# Substitutions in an antibody Fv directed at a DUF4115 domain

The target was a DUF4115 domain-containing protein from Chromobacterium.

Target sequence: MDIGEGSAQILVKRDAGMVGSACDTRIYVNGKLRALLGAGEVVRLRSNPGSVVIGAEPNGAFCGGNLKEVAGVAGAEQEARFRVLIDQSASMSVVQTATD

Starting Fv, numbered sequentially along each chain: VH: QITLKESGPTLVKPTQTLTLTCSFSGFSLSTYGAGVGWIRQPPGKALEWLALINHNGGPLHTTSLKTRLTISKDTSKNQVVLTMTNMDPVDTATYYCARDSSGLYDSDGDRAIWGQGTTVTVSS VL: ELVLTQPPSVSAAPGQKVTISCSGSSSKIGDNKFSWYQQLPGTAPKLLIYDNNKRESGIPDRFSGSKSGTSATLGITGLQTGDEADYYCGTFDNGQQQMVFGGGTELTVL

Computed backbone of the complex, before any changes:
Amino acid sequence: MDIGEGSAQILVKRDAGMVGSACDTRIYVNGKLRALLGAGEVVRLRSNPGSVVIGAEPNGAFCGGNLKEVAGVAGAEQEARFRVLIDQSASMSVVQTATD
Amino acid sequence: QITLKESGPTLVKPTQTLTLTCSFSGFSLSTYGAGVGWIRQPPGKALEWLALINHNGGPLHTTSLKTRLTISKDTSKNQVVLTMTNMDPVDTATYYCARDSSGLYDSDGDRAIWGQGTTVTVSS
Amino acid sequence: ELVLTQPPSVSAAPGQKVTISCSGSSSKIGDNKFSWYQQLPGTAPKLLIYDNNKRESGIPDRFSGSKSGTSATLGITGLQTGDEADYYCGTFDNGQQQMVFGGGTELTVL
């Protein structure tokens, strides 16, 4: 895991669930791979303040999905929070949230 | 250099349990996100994906064989073990293990690398 | 259950081009990415194309891949006799939560 650099703090949480549980999710910050998240896991990352793109993608040659990205804002004073959601059809999405 | 090699019996009788071992080098399942899967191919037929296990554990099995398959790992030995119960002549196939992910953040870490395969015949 | 349908065989002369189709039976493929494998006679499968259209290291640029909806296509130009092999597509089935391979296509270079 490479937490990155900069004064902004970013939290990424992957929702818990059994769907896709054997496959980790790759977390990208501005196109750079920073972490792997299993179901229900959380990571704290760094970036420069301002606009940020958070990407999520299944890890592994035999795992499904494609890269999903969300644009967000990372401030120096307030932690920016993102969630990776996996629905019952194993469709993945990533969103910025106000809480968590 | 990454290599994987399958080992186990080449002949089993119907109803017996098959145990296959994948021994690999050039990566480790202790690495965050690393994983190994199993695929089989009956003679003259298509590939059939069977199972996957990664560093974080929770295995994934093909639905049609879920009750017959168990996959486990021995990280210290760089081995993954596939167990298949109640073997039947239709299970005769070449069994391959393959790297699913090395867990490294390198661009090539997720591309499958296959073992040479081991042929298992199920016959009386 | 997702089924990936490939033509059982294709053929062309050396130097020509072929395409091999891979048709998915279900929208459950979604955004899942296709891969392509080459299996030379008597050998293990080898990855050719991943992420729909990216070539594995060491694969010449005369091999190409694409995805359209729930279908994928492998293209091979400048055919060589060494390209004679079985070719398999693969993608993930979101409904069954498992990897699925196509039935395979036997390429003959005449």
């Amino acid at each position: 895991m490479d937490i990155g650099e900069g004064s902004a703090q970013i939290l990424v949480k992957r929702d818990a669930g059994m769907v896709g549980s054997a496959c980790d999710t790759r977390i990208y910050v501005n196109g750079k791979l920073r972490a792997l998240l299993g179901a229900g896991e959380v990571v704290r990352l760094r970036s420069n303040p301002g606009s940020v793109v958070i990407g999520a993608e299944p890890n592994g040659a035999f795992c499904g999905g494609n890269l999903k990205e969300v644009a967000g804002v990372a401030g120096a004073e307030q932690e920016a929070r993102f969630r990776v959601l996996i629905d019952q059809s194993a469709s993945m999405s990533v969103v910025q949230t106000a809480t968590d | 250099q990454i290599t994987l090699k399958e080992s186990g019996p080449t002949l089993v009788k119907p109803t017996q349990t098959l145990t296959l071992t994948c021994s690999f080098s050039g990566f480790s399942l202790s690495t965050y996100g690393a994983g190994v899967g199993w695929i089989r191919q009956p003679p003259g037929k298509a590939l059939e994906w069977l199972a996957l296990i990664n560093h974080n554990g929770g295995p994934l099995h093909t639905t049609s064989l879920k009750t017959r398959l168990t996959i486990s790992k021995d990280t210290s030995k760089n081995q993954v073990v596939l167990t298949m119960t109640n073997m039947d002549p239709v299970d005769t196939a070449t069994y391959y293990c393959a790297r699913d992910s090395s867990g490294l953040y390198d661009s090539d870490g997720d591309r499958a690398i296959w073992g040479q395969g081991t042929t298992v015949t199920v016959s009386s | 259950e997702l089924v990936l349908t490939q033509p059982p065989s294709v053929s062309a002369a050396p130097g020509q081009k072929v395409t091999i189709s891979c048709s998915g039976s279900s929208s459950k493929i979604g955004d899942n990415k296709f891969s392509w494998y080459q299996q030379l006679p008597g050998t293990a499968p080898k990855l050719l194309i991943y992420d729909n259209n990216k070539r594995e290291s060491g694969i010449p640029d005369r091999f190409s891949g694409s995805k359209s909806g729930t279908s994928a296509t492998l293209g091979i130009t400048g055919l060589q006799t060494g390209d004679e092999a079985d070719y398999y597509c693969g993608t993930f089935d979101n409904g069954q939560q498992q990897m699925v391979f196509g039935g395979g296509t036997e390429l003959t270079v005449l």

All structures and binding effects described here were inferred by computation, and none was measured.

## 1. Heavy R111Y

When heavy R111Y was introduced, predicted affinity for the target fell sharply. The arginine, in CDR-H3, had only grazed target A61, and the mutant could not be placed reliably on the target. So marginal a contact did not explain the loss, which may instead have reflected a change in the loop's shape or charge. The starting design was retained.

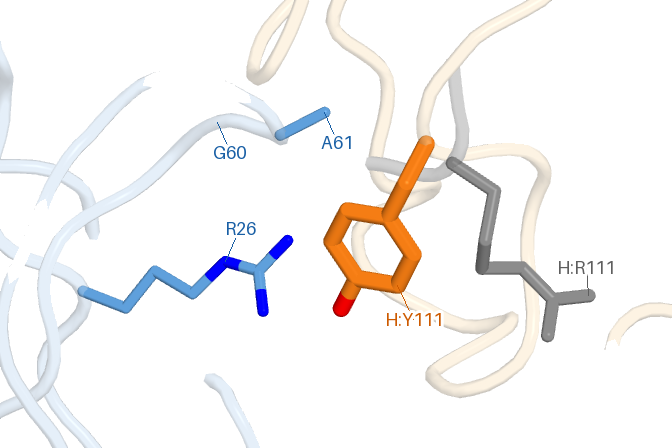
Heavy R111Y laid onto the earlier design's pose, with the old side chain in gray, the new one in orange and target R26, G60 and A61 in blue. Here and below, any dashes link polar atoms that lie close in one sampled model; some don't hold up in repeat predictions, and the text doesn't count them.

## 2. Heavy L52W

With heavy L52W, modelled binding suffered severely. This CDR-H2 leucine had made glancing contact with target C23 and C63, and no dependable complex emerged for the mutant. A plausible reading was that the space beside these cysteines could accommodate leucine but not a rigid indole ring. The leucine was kept.

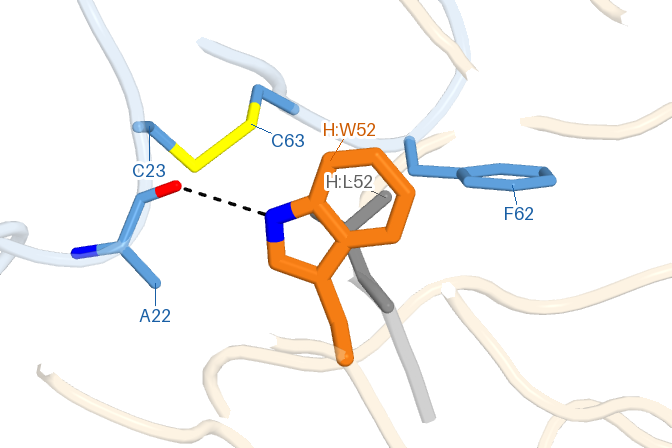
Heavy L52W beside target A22, C23, F62 and C63.

## 3. Heavy Y105D + light N32S

For heavy Y105D + light N32S, predicted binding showed no clear movement. Heavy Y105, in CDR-H3, had hydrogen-bonded to the backbone of target M1 and rested against M1 and L33, whereas aspartate made no lasting contact. Light N32, in CDR-L1, had lain against target G64 and bonded to the G65 backbone, while serine only brushed target N66.

Elsewhere, heavy L104 gained contact with target L36 and light N94 bonded to the target A90 backbone, although light K33 left target N66. These gains may have offset the losses. Neither substitution was carried forward.

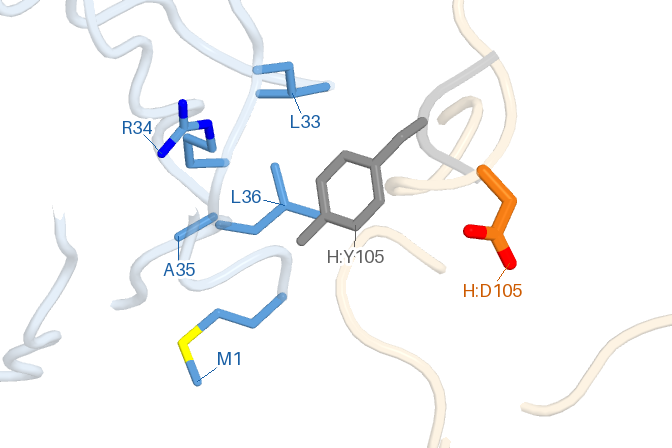
Heavy Y105D beside target M1, L33 and L36.

## 4. Light D31N

When light D31N was made alone, predicted affinity fell. The CDR-L1 aspartate had formed a salt bridge with target K68, and the mutant's placement was uncertain. Asparagine has nearly the same size but no charge, so the loss of that attraction, with nothing to compensate, was a possible cause. The starting design remained the best design so far.

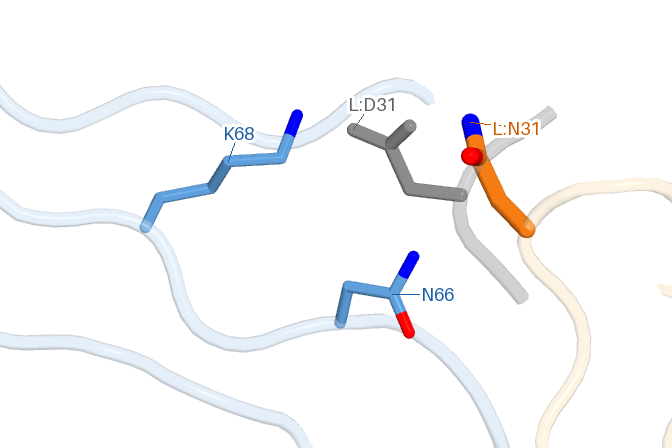
Light D31N beside target N66 and K68.

## 5. Heavy G57D + light D31N

In the case of heavy G57D + light D31N, computed binding was essentially unaffected. Heavy G57, in CDR-H2, had no consistent partner, and aspartate just reached target M18. Light N31 lacked the salt bridge to target K68 but settled against target N66, bonding to it through its own backbone.

Heavy N56 and G58 gained hydrogen bonds to target S21, while light N32 lost its hold on target G64 and G65. Comparison with the preceding mutant suggested that heavy G57D compensated for light D31N, perhaps by repositioning CDR-H2. The pair was not adopted.

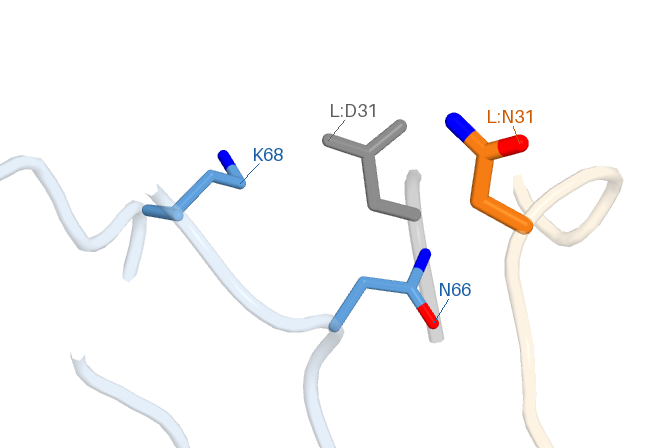
Light D31N in the double mutant, beside target N66 and K68.

## 6. Heavy D100E

Heavy D100E sent predicted binding steeply downward. This CDR-H3 aspartate had fitted against target G60 and F62 and hydrogen-bonded to the backbone of A61 and F62. The mutant yielded no trustworthy binding geometry. Since glutamate keeps the charge and adds only a methylene group, the position appeared to depend on precise reach, as hydrogen bonds to a backbone often do. Aspartate was retained.

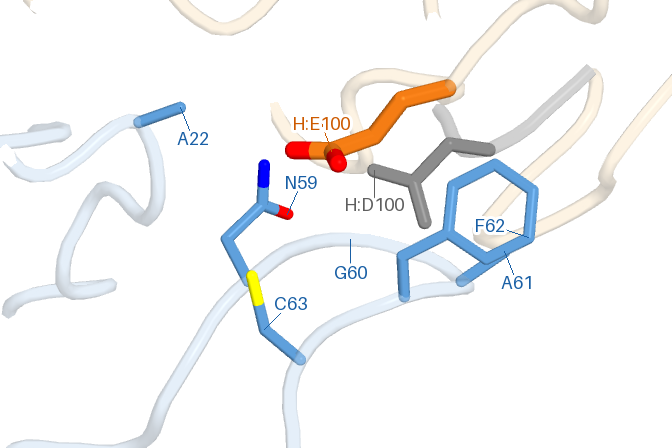
Heavy D100E beside target G60, A61 and F62.

## 7. Heavy G33N + heavy D100Y

When heavy G33N + heavy D100Y was put into the Fv, expected affinity fell. The backbone of heavy G33, in CDR-H1, had bonded to target N59, adjacent to the stretch held by heavy D100. The new contacts could not be modelled with confidence. Tyrosine may have disrupted the bonds to the target backbone, or asparagine may have restricted a flexible turn, but the effects were inseparable. Both were discarded.

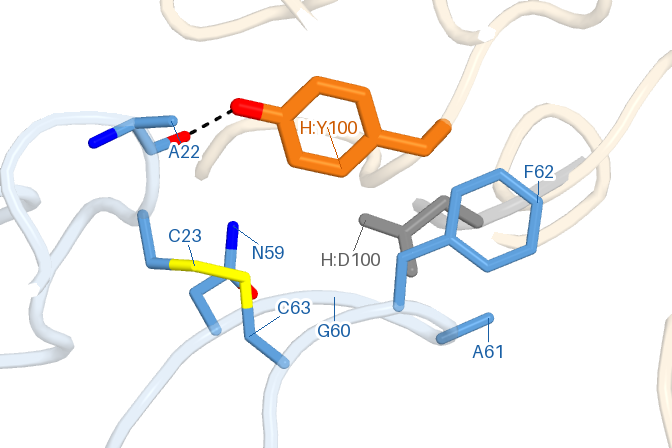
Heavy D100Y beside target N59, G60, A61 and F62.

## 8. Heavy Y32T + heavy Y105R

With heavy Y32T + heavy Y105R, predicted binding improved. In CDR-H1, threonine preserved the contact with target L36 but gave up the tyrosine's hydrogen bonds to the L36 backbone and target E41. In CDR-H3, arginine lost the hold on target M1 and only skimmed R26 and L33.

Heavy L104 came to rest on target L36, a favorable pairing of nonpolar side chains. That contact had also appeared in mutant 3 without net benefit, however, so the contacts did not fully explain the improvement, and neither substitution could be credited alone. This mutant became the best design so far.

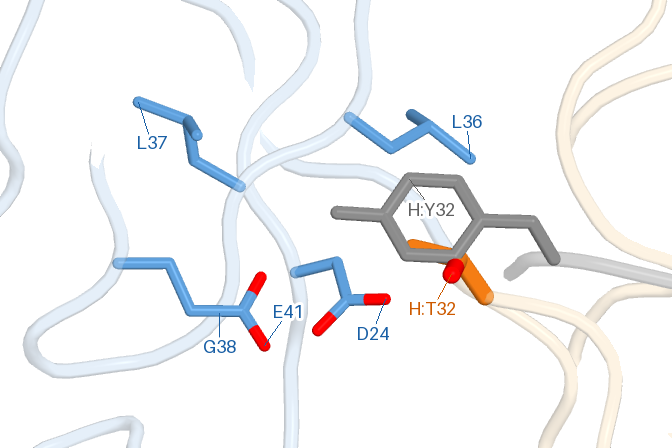
Heavy Y32T beside target D24, L36 and E41.

## 9. Heavy D100F + light D31E

For heavy D100F + light D31E, the direction of modelled binding was downward. Phenylalanine still touched target F62, but the aspartate's hydrogen bonds to the A61 and F62 backbone were gone. Light E31 stayed against target N66 yet lost both the hydrogen bond to it and the salt bridge to K68, despite retaining a negative charge.

Light Y37, F92 and F101 closed around target F62 as heavy I39 and L52 withdrew. The added aromatic contact apparently could not make up for the lost interactions, and the pair was dropped.

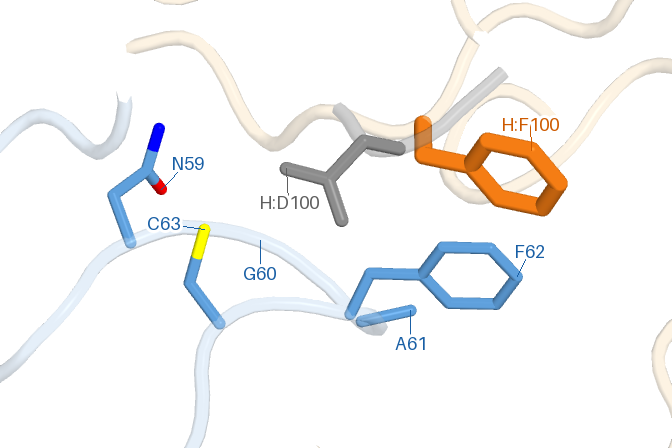
Heavy D100F beside target G60, A61 and F62.

## 10. Heavy G35K + light N32S

When heavy G35K + light N32S was introduced, predicted affinity rose. Heavy G35, in CDR-H1, had made no persistent contact, whereas lysine reached the backbone of target N59 with a hydrogen bond and lay against C63. Its long aliphatic stem and terminal amine suit a site that offers both nonpolar surface and a backbone carbonyl.

Light S32 surrendered the asparagine's contact with target G64 and its bond to G65, but light D31 gained hydrogen bonds to target N66 and light F92 met target C23. The lysine was a plausible source of the gain, although no mutant isolated it. Both substitutions entered the best design so far.

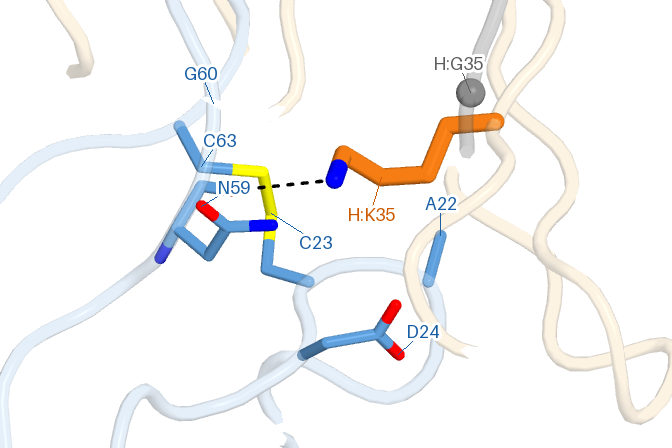
Heavy G35K beside target D24, N59 and C63.

## 11. Heavy N54Y + heavy G58M

In the case of heavy N54Y + heavy G58M, computed binding suffered greatly. Within CDR-H2, heavy N54 had bonded to the backbone of target S21 and touched A22, while heavy G58 lay at the fringe of the same residues. No reliable arrangement was found for the mutant. Either larger side chain could have crowded this close approach, and neither was kept.

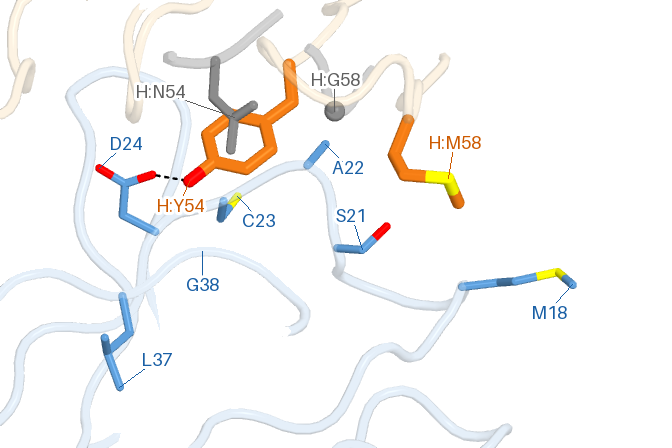
Heavy N54Y + heavy G58M beside target S21, A22, C23 and D24.

## 12. Heavy L52K + heavy G58E

Heavy L52K + heavy G58E moved predicted binding far downward. Lysine maintained the leucine's contacts with target A22 and F62 and added a hydrogen bond to the A22 backbone, while glutamate pressed against target S21 and A22. However, heavy I39 and A98 lost contact with target F62, and heavy N56 lost its bond to target E41. Burying charge beside a phenyl ring may have been costly, although the glutamate could also have been responsible. The pair was set aside.

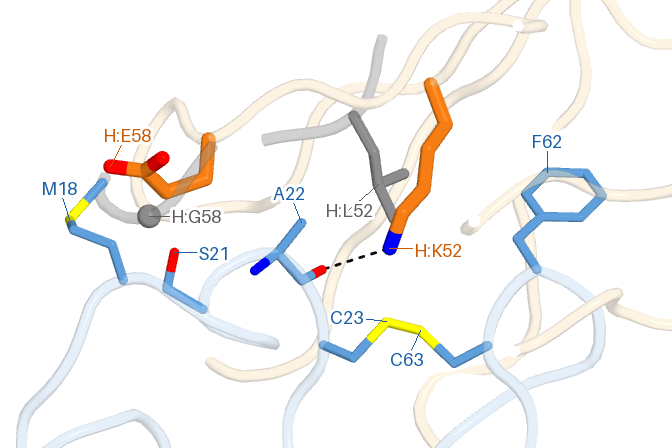
Heavy L52K + heavy G58E beside target S21, A22 and F62.

## 13. Heavy G58K + light N94Q

When heavy G58K + light N94Q was put into the Fv, expected affinity fell. Lysine made fuller contact with target S21 and A22 than glycine had. In CDR-L3, light N94 had touched target A90 and bonded to its backbone, whereas the longer glutamine bonded to the target G64 backbone instead.

Contacts were lost between heavy L52 and target A22, light F92 and target C23, and light Q97 and target V19. Either substitution might have displaced these neighbors, and the best design so far was unchanged.

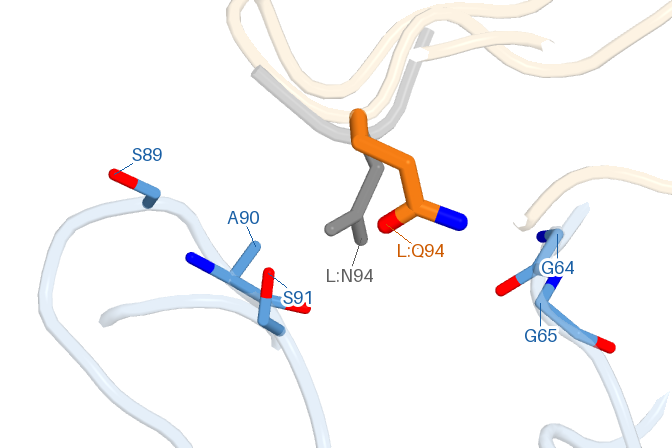
Light N94Q beside target G64, G65 and A90.

## 14. Heavy N54R

With heavy N54R, modelled binding suffered badly. Arginine retained the asparagine's interactions with target S21 and A22, and added a hydrogen bond to the A22 backbone and a salt bridge to D24. Those local contacts did not account for the result. Nearby, heavy K35 lost target C63, heavy L52 lost target A22 and heavy H55 lost its bond to target E41, suggesting that the larger residue fitted at its neighbors' expense. Asparagine was kept.

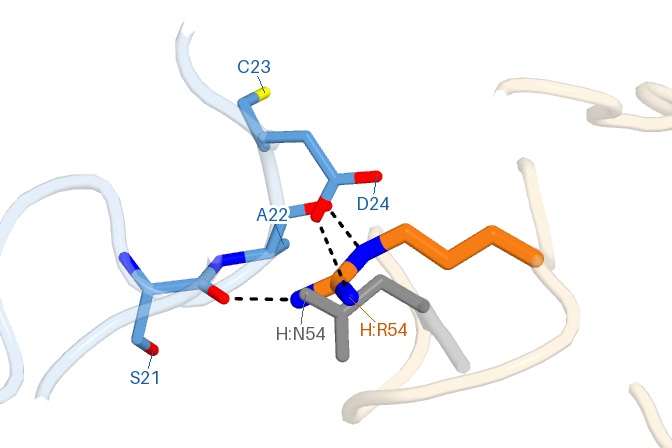
Heavy N54R beside target S21, A22, C23 and D24.

## 15. Heavy K35R + light F92Y

For heavy K35R + light F92Y, predicted binding turned sharply downward. Arginine preserved the bond to the target N59 backbone and formed a salt bridge with D24, but lost the lysine's contact with C63. In CDR-L3, tyrosine still covered target C63 and G64 but no longer touched C23. Each seemingly conservative substitution thus gave up contact with a target cysteine, which may have mattered more than the new salt bridge. Their shares of the loss were unresolved, and neither was retained.

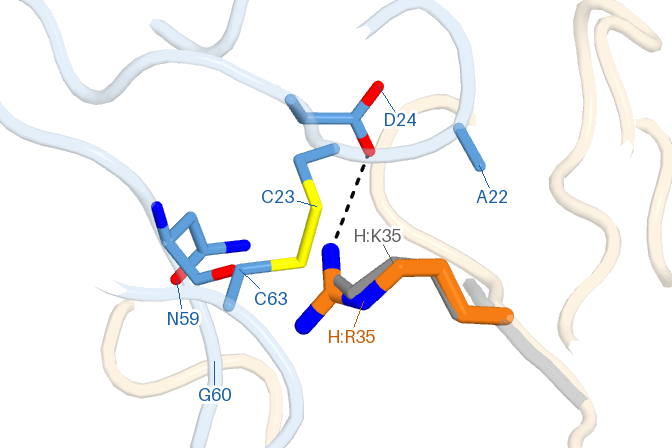
Heavy K35R beside target D24, N59 and C63.

## 16. Heavy S102Q

When heavy S102Q was introduced, computed affinity rose. Serine and glutamine at this CDR-H3 position both bonded to target N59 through their own backbone, and no contact changed elsewhere. The contacts therefore left the gain unexplained, although an effect on the loop's conformation was conceivable. The mutant became the best design so far.

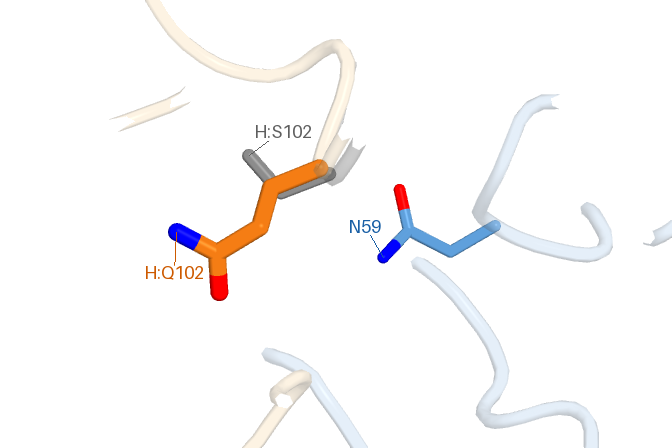
Heavy S102Q beside target N59.

## 17. Light F92Q

With light F92Q, predicted binding suffered heavily. The phenylalanine had spanned target C23, F62, C63 and G64. Glutamine added a hydrogen bond to the F62 backbone but no longer reached C23. Light Y37 also lost target F62, and light N94 and Q97 lost their bonds to the backbone of target A90 and G20, respectively. The flat, nonpolar ring probably both covered this patch and braced CDR-L3, which a flexible amide would do poorly. Phenylalanine was retained.

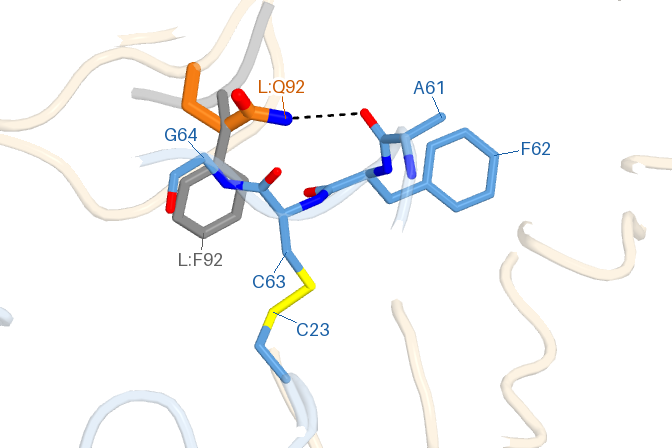
Light F92Q beside target C23, F62, C63 and G64.

## The resulting design

The best design overall was mutant 16, which carried heavy Y32T + G35K + S102Q + Y105R and light N32S. Its predicted binding was far better than that of the starting Fv, although its interface was modelled with only moderate confidence.

Final sequence: VH: QITLKESGPTLVKPTQTLTLTCSFSGFSLSTTGAKVGWIRQPPGKALEWLALINHNGGPLHTTSLKTRLTISKDTSKNQVVLTMTNMDPVDTATYYCARDSQGLRDSDGDRAIWGQGTTVTVSS VL: ELVLTQPPSVSAAPGQKVTISCSGSSSKIGDSKFSWYQQLPGTAPKLLIYDNNKRESGIPDRFSGSKSGTSATLGITGLQTGDEADYYCGTFDNGQQQMVFGGGTELTVL

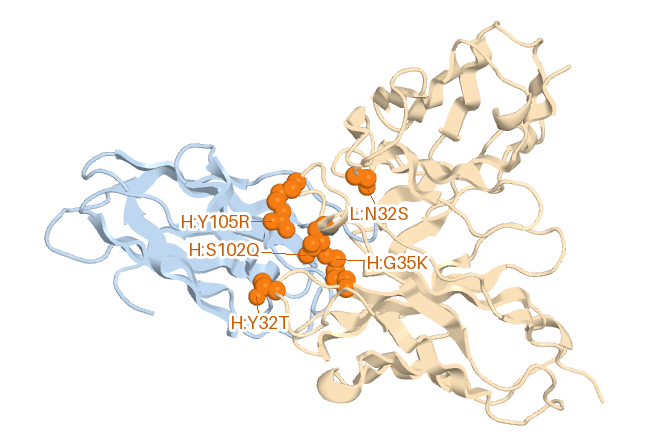
The whole final complex, with the target in pale blue, the Fv in pale orange and the side chains that differ from the start as orange spheres.

## What the predictions favored against this target

The predictions favored a largely nonpolar enclosure for target F62, formed by heavy I39, W49, L52, A98 and W114 with light Y37, F92 and M99. Phenylalanine was preferred at light 92, where it also covered target C23, C63 and G64. Beside this enclosure, the target backbone called for polar partners of suitable length: aspartate at heavy 100 for A61 and F62, and asparagine at heavy 54 for S21. Lysine at heavy 35, adopted as part of a pair, bonded to the target N59 backbone, touched C63 and, in the final model, formed a salt bridge with D24.

Around this core, the favored design placed nonpolar heavy L104 against target L33 and L36, light D31 against target N66 and light N94 against target A90. Glutamine was preferred to serine at heavy 102 for unclear reasons, and the tyrosines at heavy 32 and 105 were dispensable.

The predictions argued against replacing heavy D100, even with glutamate, against tyrosine at heavy 111 and against glutamine at light 92. They also disfavored bulky or charged residues at heavy 52, 54 and 58, although the evidence at heavy 58 came only from paired substitutions. An added hydrogen bond or salt bridge was a poor guide by itself, since several mutants gained one while losing close contact around target A22, C23, F62 or C63 and were predicted to bind much more weakly.